Scientist: The target is a DUF4178 domain-containing protein from Erythrobacter sp. YT30: MIPRVSGFSIAELELREPDSGWGLFEIGQVNWSTESGRLDVVMSDNLGELCLSFVEPISFRSQDEGDMIDYWAVRQDEDIDVAPLYSIEKSAYLAGLSGNAVSSFNGKLSHWLVAGNNQCVEVITYAENCPTVVETERY

The starting nanobody, numbered sequentially along its chain, is: DVQLQASGGGSVQAGGSLRLSCVASQNIFSEYTAGWYRQVPGSQRERVALISKNFIYLAGSVEGRFTISRDNAKNSIYLQMNNLKPEDSAVYYCRATGGGDYWGQGTQVTVSS

Modelled complex:
């Protein structure tokens, strides 16, 4: 299955000027809390620090950035902006979960890719649970 | 031409809660980035919370206390403001951006200690 990056740059939130862009983020922390049901991914670039929060993730995994080459090829082919966070369609990760109760949700799931220069984190959530972005520091 | 109307401001003691509403004259919130800014006299407007089609933004100063939500059937967005502090006192403006850039009238929030 070839993934489709229906990529969203969080630039749609207009947190940074278009010309300043999004630098090369490094993921510094991945924090899962069973108490809150929240996965927090803390990442930074040369302009600041972001915390990306995912409520009630169904599954998540850390992946080497070099293993994401198919996603990067789709991003380039579709001229999708470089960003710290993408939505993935036609997800092989999600399809690999289809033998579990997850497949019974009838496409009510979303696959998110948090893109760091040092690693990536993939997260499966319920579709109604939008990720929350917090700019925790601006340099 | 889209019009935004903000409401729900008021006076509350510290620790209290308020809920702001912003109603659009047309169905724009499903596709537009929308949210809340606040301004204290003599300062620039500060981004507080935004909601887009795919993401939510919260300022670090309000994370954990404020929640933004959207009801596309009512052409509305909301800001639930909990555990209010005196530094949250400001005029709150709703805004929507997409094919245009629209601002609502401000609604005053005053938090007394």
């Amino acid at each position: 299955m070839i993934p489709r990056v229906s990529g969203f740059s969080i630039a749609e939130l207009e947190l940074r000027e278009p010309d300043s862009g999004w630098g090369l983020f490094e993921i510094g922390q991945v924090n899962w809390s069973t108490e809150s049901g929240r996965l927090d991914v803390v990442m930074s670039d040369n302009l600041g620090e972001l915390c990306l929060s995912f409520v009630e993730p169904i599954s998540f995994r850390s992946q080497d950035e070099g293993d994401m080459i198919d996603y990067w090829a789709v991003r380039q082919d579709e001229d999708i902006d470089v960003a710290p966070l993408y939505s993935i369609e036609k997800s092989a990760y999600l399809a690999g979960l289809s033998g579990n109760a997850v497949s019974s949700f009838n496409g009510k799931l979303s696959h998110w890719l948090v893109a760091g220069n040092n690693q990536c984190v993939e997260v499966i959530t319920y579709a109604e649970n939008c990720p929350t972005v917090v700019e925790t520091e601006r340099y | 031409d889209v019009q935004l109307q903000a409401s729900g401001g008021g006076s509350v003691q510290a620790g209290g809660s308020l809920r702001l509403s912003c109603v659009a004259s047309q169905n724009i919130f499903s596709e537009y980035t929308a949210g809340w800014y606040r301004q204290v006299p003599g300062s620039q407007r500060e981004r507080v919370a935004l909601i887009s089609k795919n993401f939510i933004y919260l300022a670090g100063s309000v994370e954990g206390r404020f929640t933004i939500s959207r009801d596309n059937a009512k052409n509305s967005i909301y800001l639930q403001m909990n555990n209010l502090k005196p530094e949250d006192s400001a005029v709150y403006y709703c805004r929507a951006t997409g094919g245009g850039d629209y601002w609502g009238q401000g609604t005053q929030v005053t938090v007394s200690s």

Every structure and binding effect here is computed rather than measured.

The first candidate changes S to Y at position 52, in the binder's CDR2, where serine makes no steady target contact. How does predicted affinity change?

Colleague: It falls sharply, and no reliable binding pose emerges. The ring may be too bulky for the space beside target E12 and L13.

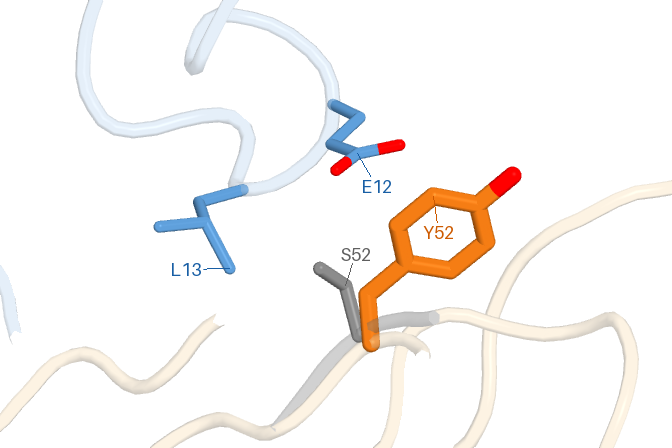
S to Y at position 52, overlaid on the baseline pose near target E12 and L13, with the old side chain gray, the new one orange and target residues blue. Throughout, dashed lines are the polar contacts of just the one model drawn; the text goes by what most predictions agree on, which may be fewer bonds.

Scientist: Next come Y to E at position 57 and L to S at position 58, in CDR2. Y57 rests on target L15, while L58 touches target T132 and forms a backbone hydrogen bond with V133. Does predicted binding weaken or strengthen?

Colleague: It weakens greatly, leaving the placement uncertain. Replacing two largely nonpolar side chains with polar ones probably sacrifices packing, though their effects can't be separated.

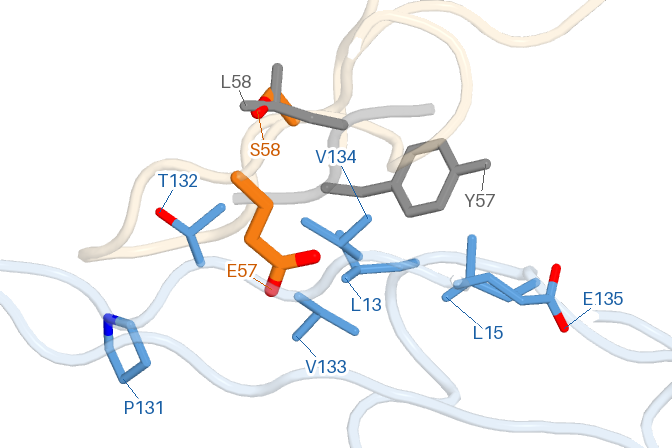
The substitutions at 57 and 58, overlaid on the baseline pose near target L15, T132 and V133.

Scientist: In CDR2, L50 contacts target L13, and F55 contacts target F8, E12 and L13. True or false: L to K at position 50 with F to P at position 55 makes a weaker binder.

Colleague: True, it is predicted to be far weaker, with no dependable pose. Lysine may put charge against a hydrophobic patch, and proline may distort the loop.

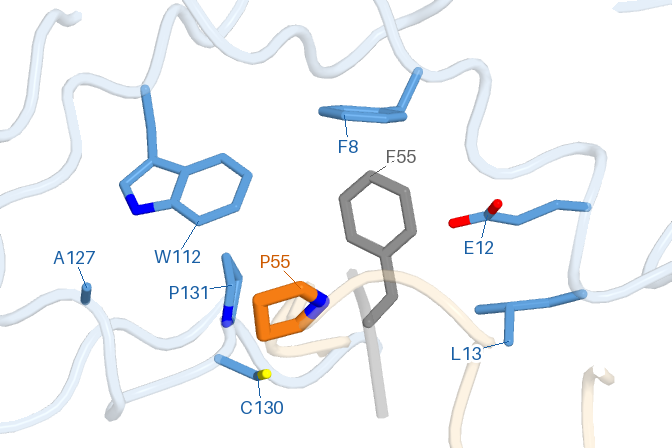
F to P at position 55, overlaid on the baseline pose near target F8, E12 and L13.

Scientist: Take L to S at position 50 with K to I at position 53. L50 leans on target L13, and K53, also in CDR2, grazes target C130. Gain or loss?

Colleague: A predicted loss. S50 only brushes target E14, while I53 still grazes C130. The missing leucine contact is a plausible cause, though it isn't isolated.

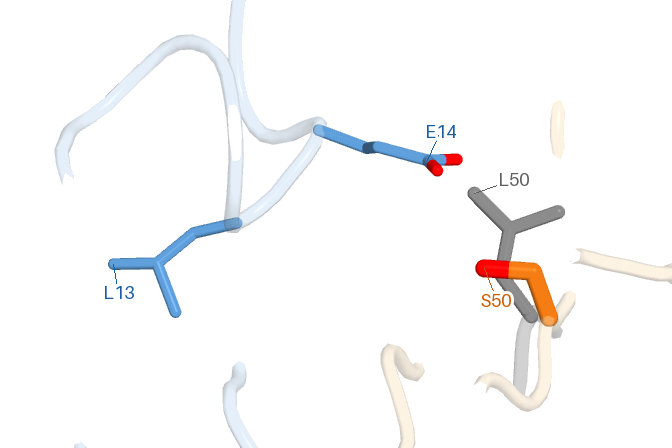
L to S at position 50, beside target L13 and E14.

Scientist: What about S to E at position 52 with Y to G at position 57? S52 has no regular partner, and Y57 lies against target L15. Worth it?

Colleague: Probably not; predicted binding drops steeply and the pose is unresolved. Glycine leaves no side chain to cover L15, and the long, acidic glutamate may sit poorly beside target E12.

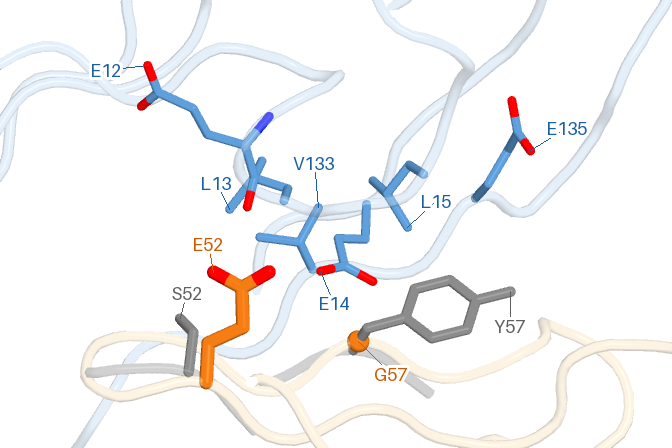
The substitutions at 52 and 57, near target E12, L13 and L15.

Scientist: Describe the predicted effect of S to H at position 52 with N to F at position 54. S52 makes no lasting contact, and N54, in CDR2, touches target F8.

Colleague: Predicted affinity falls. H52 finds no steady partner, and F54 touches the same F8, so the contacts don't explain the decline.

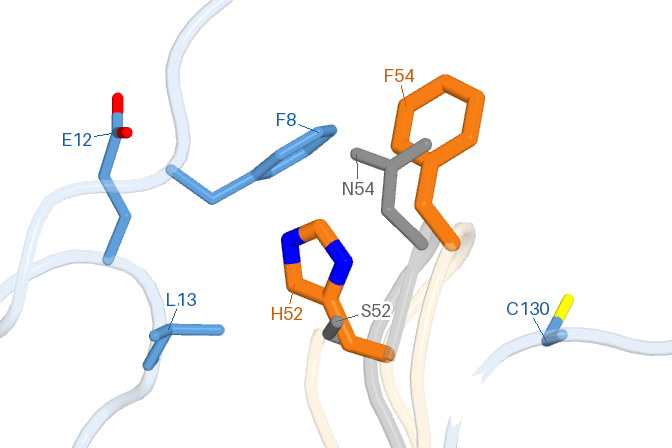
The substitutions at 52 and 54, near target F8, E12 and L13.

Scientist: Now I to D at position 56, in CDR2, and R to K at position 95, in CDR3. I56 touches target T132 and makes backbone hydrogen bonds with P131 and V133; R95 skims target E14. Weaker or stronger?

Colleague: Much weaker in the prediction, with no trustworthy pose. I56 pairs with the edge of a target strand, and aspartate favors strands far less than isoleucine. That may disrupt the pairing, although K95 could contribute.

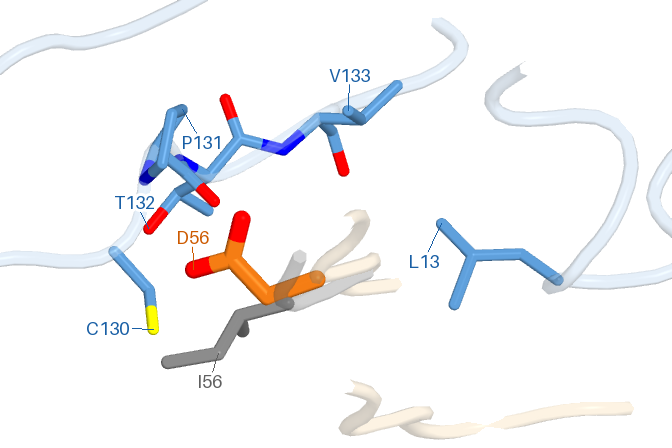
I to D at position 56, overlaid on the baseline pose near target P131, T132 and V133.

Scientist: Y57 touches target L15. True or false: Y to V at position 57 weakens binding.

Colleague: False, predicted binding strengthens, and this becomes the baseline. V57 reaches target L13 as well as L15. A compact, branched side chain probably fits better against these leucines and suits the strand pairing on either side.

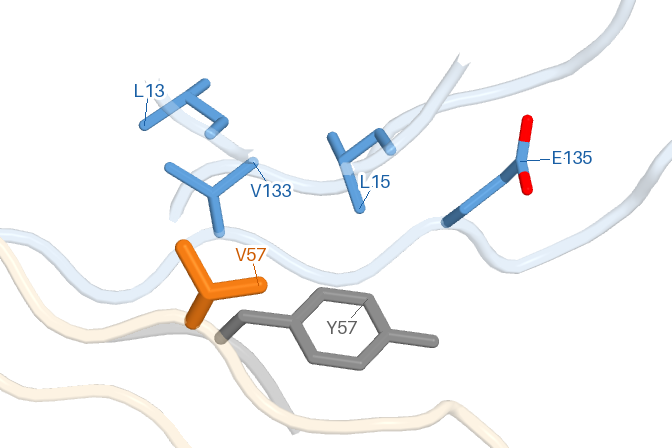
Y to V at position 57, near target L13, L15 and V133.

Scientist: In this baseline, N54 contacts target F8 and W112, and F55 contacts target F8 and L13. Is N to R at position 54 with F to V at position 55 a gain or a loss?

Colleague: A predicted gain, and both substitutions carry forward. R54 hydrogen-bonds to target S110 and lies against W112. V55 keeps F8 and L13 and adds target L85 and W112. Valine may settle deeper into this hydrophobic pocket while arginine reaches its polar rim, but neither can be credited alone.

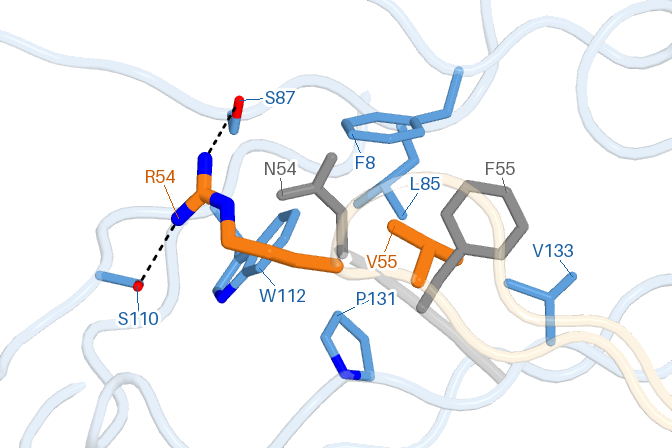
The substitutions at 54 and 55, near target F8, L85, S110 and W112.

Scientist: V55 now sits among target F8, L13, L85 and W112. Is V to Y at position 55 worth it?

Colleague: Probably not; a large drop is predicted. The pose shifts and Y55 keeps only F8. Binder R54 loses target S110 and W112, and binder I56 loses its contact with target C130. The ring and its hydroxyl seem too much for the pocket.

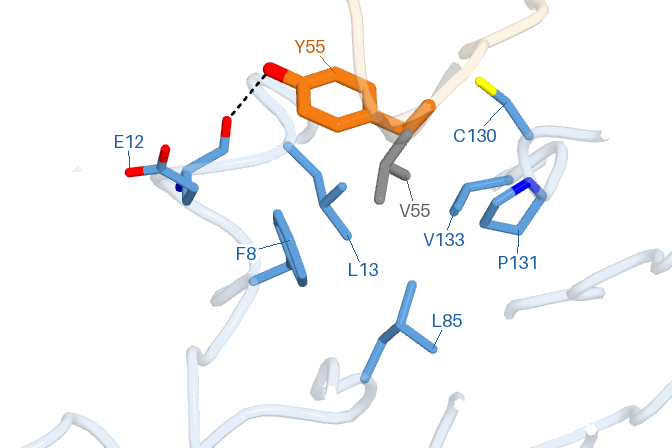
V to Y at position 55, near target F8, L13 and L85.

Scientist: K53 currently touches target F8 and forms a salt bridge with E12, while V57 contacts target L13 and L15. How does affinity respond to K to S at position 53 with V to Y at position 57?

Colleague: Predicted affinity falls. S53 merely grazes target C130, and Y57 keeps only L15, although the binder's framework R47 gains contact with L15. Undoing the helpful valine probably costs something; the lost salt bridge might too.

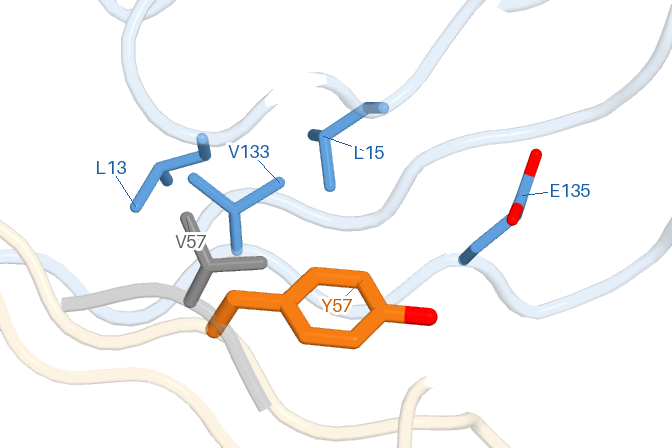
V to Y at position 57, near target L13 and L15.

Scientist: Does K to E at position 53 alone weaken or strengthen binding, given lysine's contact with target F8 and salt bridge to E12?

Colleague: Neither; predicted binding is about steady, and the baseline stays. E53 keeps F8 but loses the salt bridge. That bridge apparently adds little, which points toward position 57 in the previous candidate.

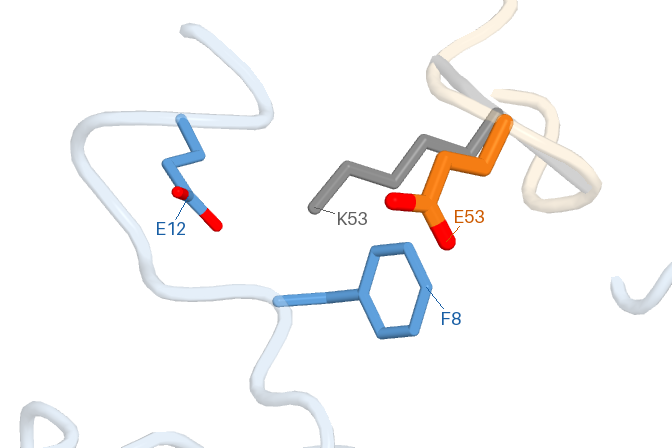
K to E at position 53, beside target F8 and E12.

Scientist: A34, in CDR1, has no steady target contact. L58 touches target T132 and pairs with the backbone of V133. True or false: A to I at position 34 with L to Y at position 58 weakens binding.

Colleague: False, the candidate is predicted to bind more strongly and becomes the baseline. I34 has no steady partner either, and Y58 keeps leucine's contacts, so the contacts leave the gain unexplained. Tyrosine might cover T132 better, or isoleucine might firm up the nanobody's fold.

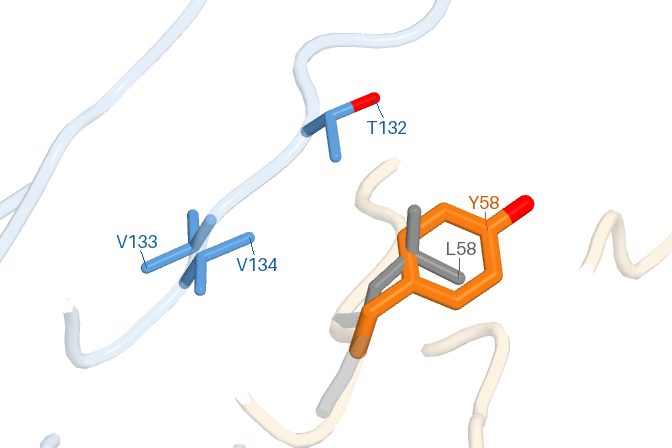
L to Y at position 58, beside target T132, V133 and V134.

Scientist: Consider A to L at position 59, in CDR2, with T to G at position 97, in CDR3. A59 brushes target V134, and T97 has no regular partner. Gain or loss?

Colleague: Seemingly a wash in the prediction, so neither is kept. Neither new residue contacts the target consistently, suggesting that both lie outside the main interface.

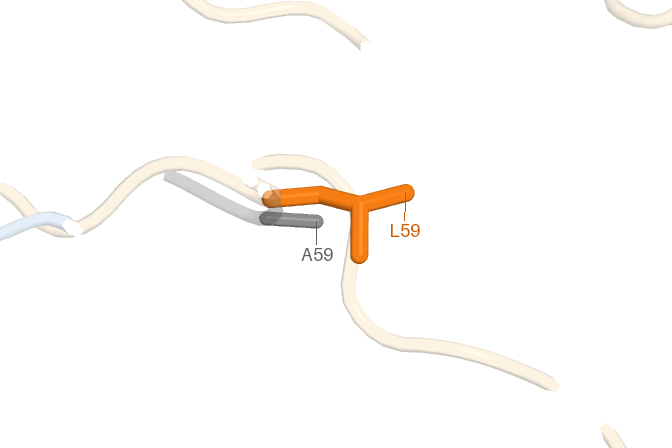
A to L at position 59, with no target residue close enough to draw.

Scientist: I56 contacts target C130 and T132, Y58 contacts T132, and both make backbone hydrogen bonds to the target. Are I to G at position 56 and Y to H at position 58 worth it?

Colleague: Probably not; predicted binding falls heavily, and no convincing pose remains. Glycine can still make backbone hydrogen bonds, but its flexibility and missing side chain may loosen the pairing. Histidine's share is unknown.

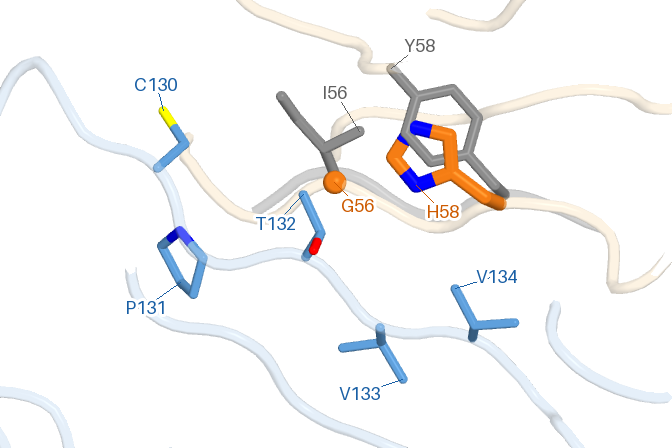
The substitutions at 56 and 58, along target C130 to V134.

Scientist: In the present baseline, S52 hydrogen-bonds to target E12. Describe the effect of S to D at position 52.

Colleague: Predicted affinity holds roughly steady, so serine stays. D52 loses the hydrogen bond and puts a negative charge near E12, but fits against target F8, E12 and L13. The added packing may offset those costs.

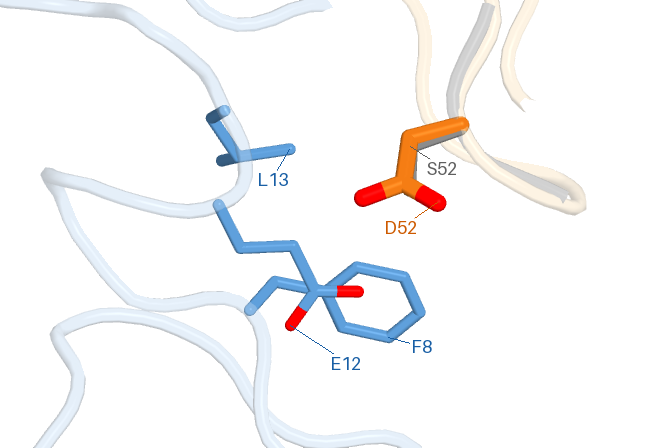
S to D at position 52, near target F8, E12 and L13.

Scientist: And S to D at position 52 with T to G at position 97? S52 bonds to target E12, and T97 has no steady contact. Weaker or stronger?

Colleague: Neither, by prediction, and the baseline is unchanged. D52 makes the same trade, and G97 finds no partner. Position 97 again appears to matter little.

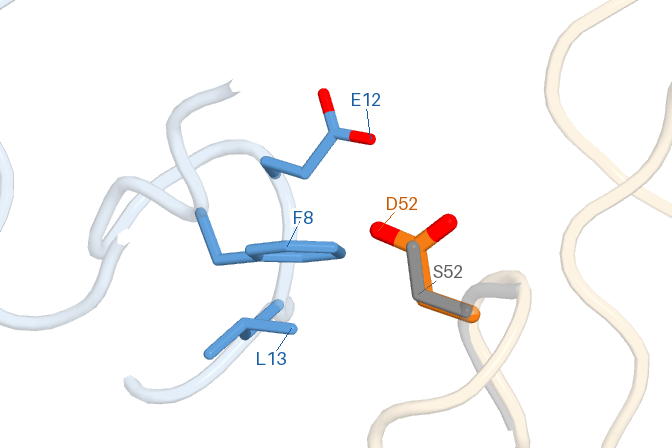
S to D at position 52 in the paired candidate, near target F8, E12 and L13.

Scientist: V55 contacts target F8, L13, L85 and W112, and Y58 lies on target T132 while pairing with V133. True or false: V to I at position 55 with Y to M at position 58 weakens binding.

Colleague: True, it is predicted to be weaker. M58 preserves tyrosine's contacts, but I55 trades L85 and W112 for target P131 and V133. Binder R54 moves from target S110 and W112 to F8, and binder S52 loses its bond to target E12. One extra carbon at 55 may displace the loop, though methionine could also contribute.

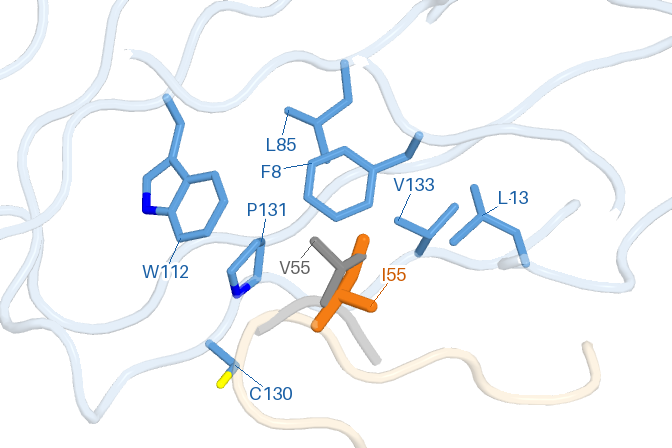
V to I at position 55, among target F8, L13, L85, W112, P131 and V133.

Scientist: Which design is best overall?

Colleague: The baseline carrying I34, R54, V55, V57 and Y58. It is predicted to bind far better than the start, with a confidently modelled interface: DVQLQASGGGSVQAGGSLRLSCVASQNIFSEYTIGWYRQVPGSQRERVALISKRVIVYAGSVEGRFTISRDNAKNSIYLQMNNLKPEDSAVYYCRATGGGDYWGQGTQVTVSS

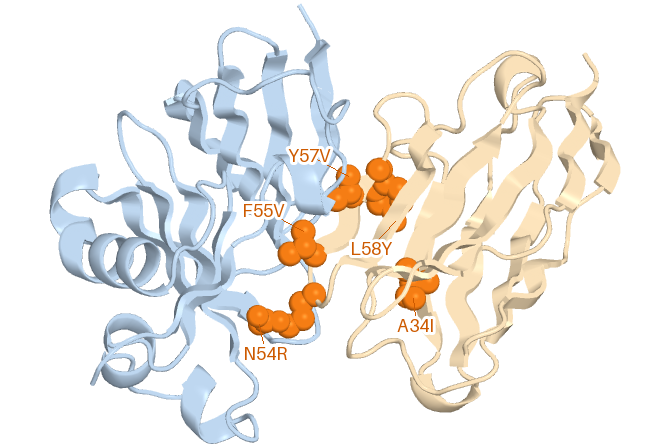
The final complex, with the target pale blue, the binder pale orange and side chains that differ from the start as orange spheres.

Scientist: What does this target want from a binder?

Colleague: The predictions favor a CDR2 whose positions 56 and 58 pair with the backbone of target P131 and V133, with isoleucine and tyrosine covering T132. They favor compact hydrophobic side chains alongside: valine at 55 for the pocket of target F8, L13, L85 and W112, and valine at 57 against target L13 and V133.

Around that core, the best model has binder R54 reaching target S110 and W112, and a small residue at 52 beside target E12. Binder Y37, R47 and R95 make polar contacts with target E14, which L50 also touches, and binder E63 rests on target V134. Positions 53, 59 and 97 seem more forgiving.

The predictions disfavor tyrosine at 52, 55 or 57. Judging from paired substitutions, they also argue against proline at 55, polar replacements for L50, and glycine or acidic residues at 56 and 57.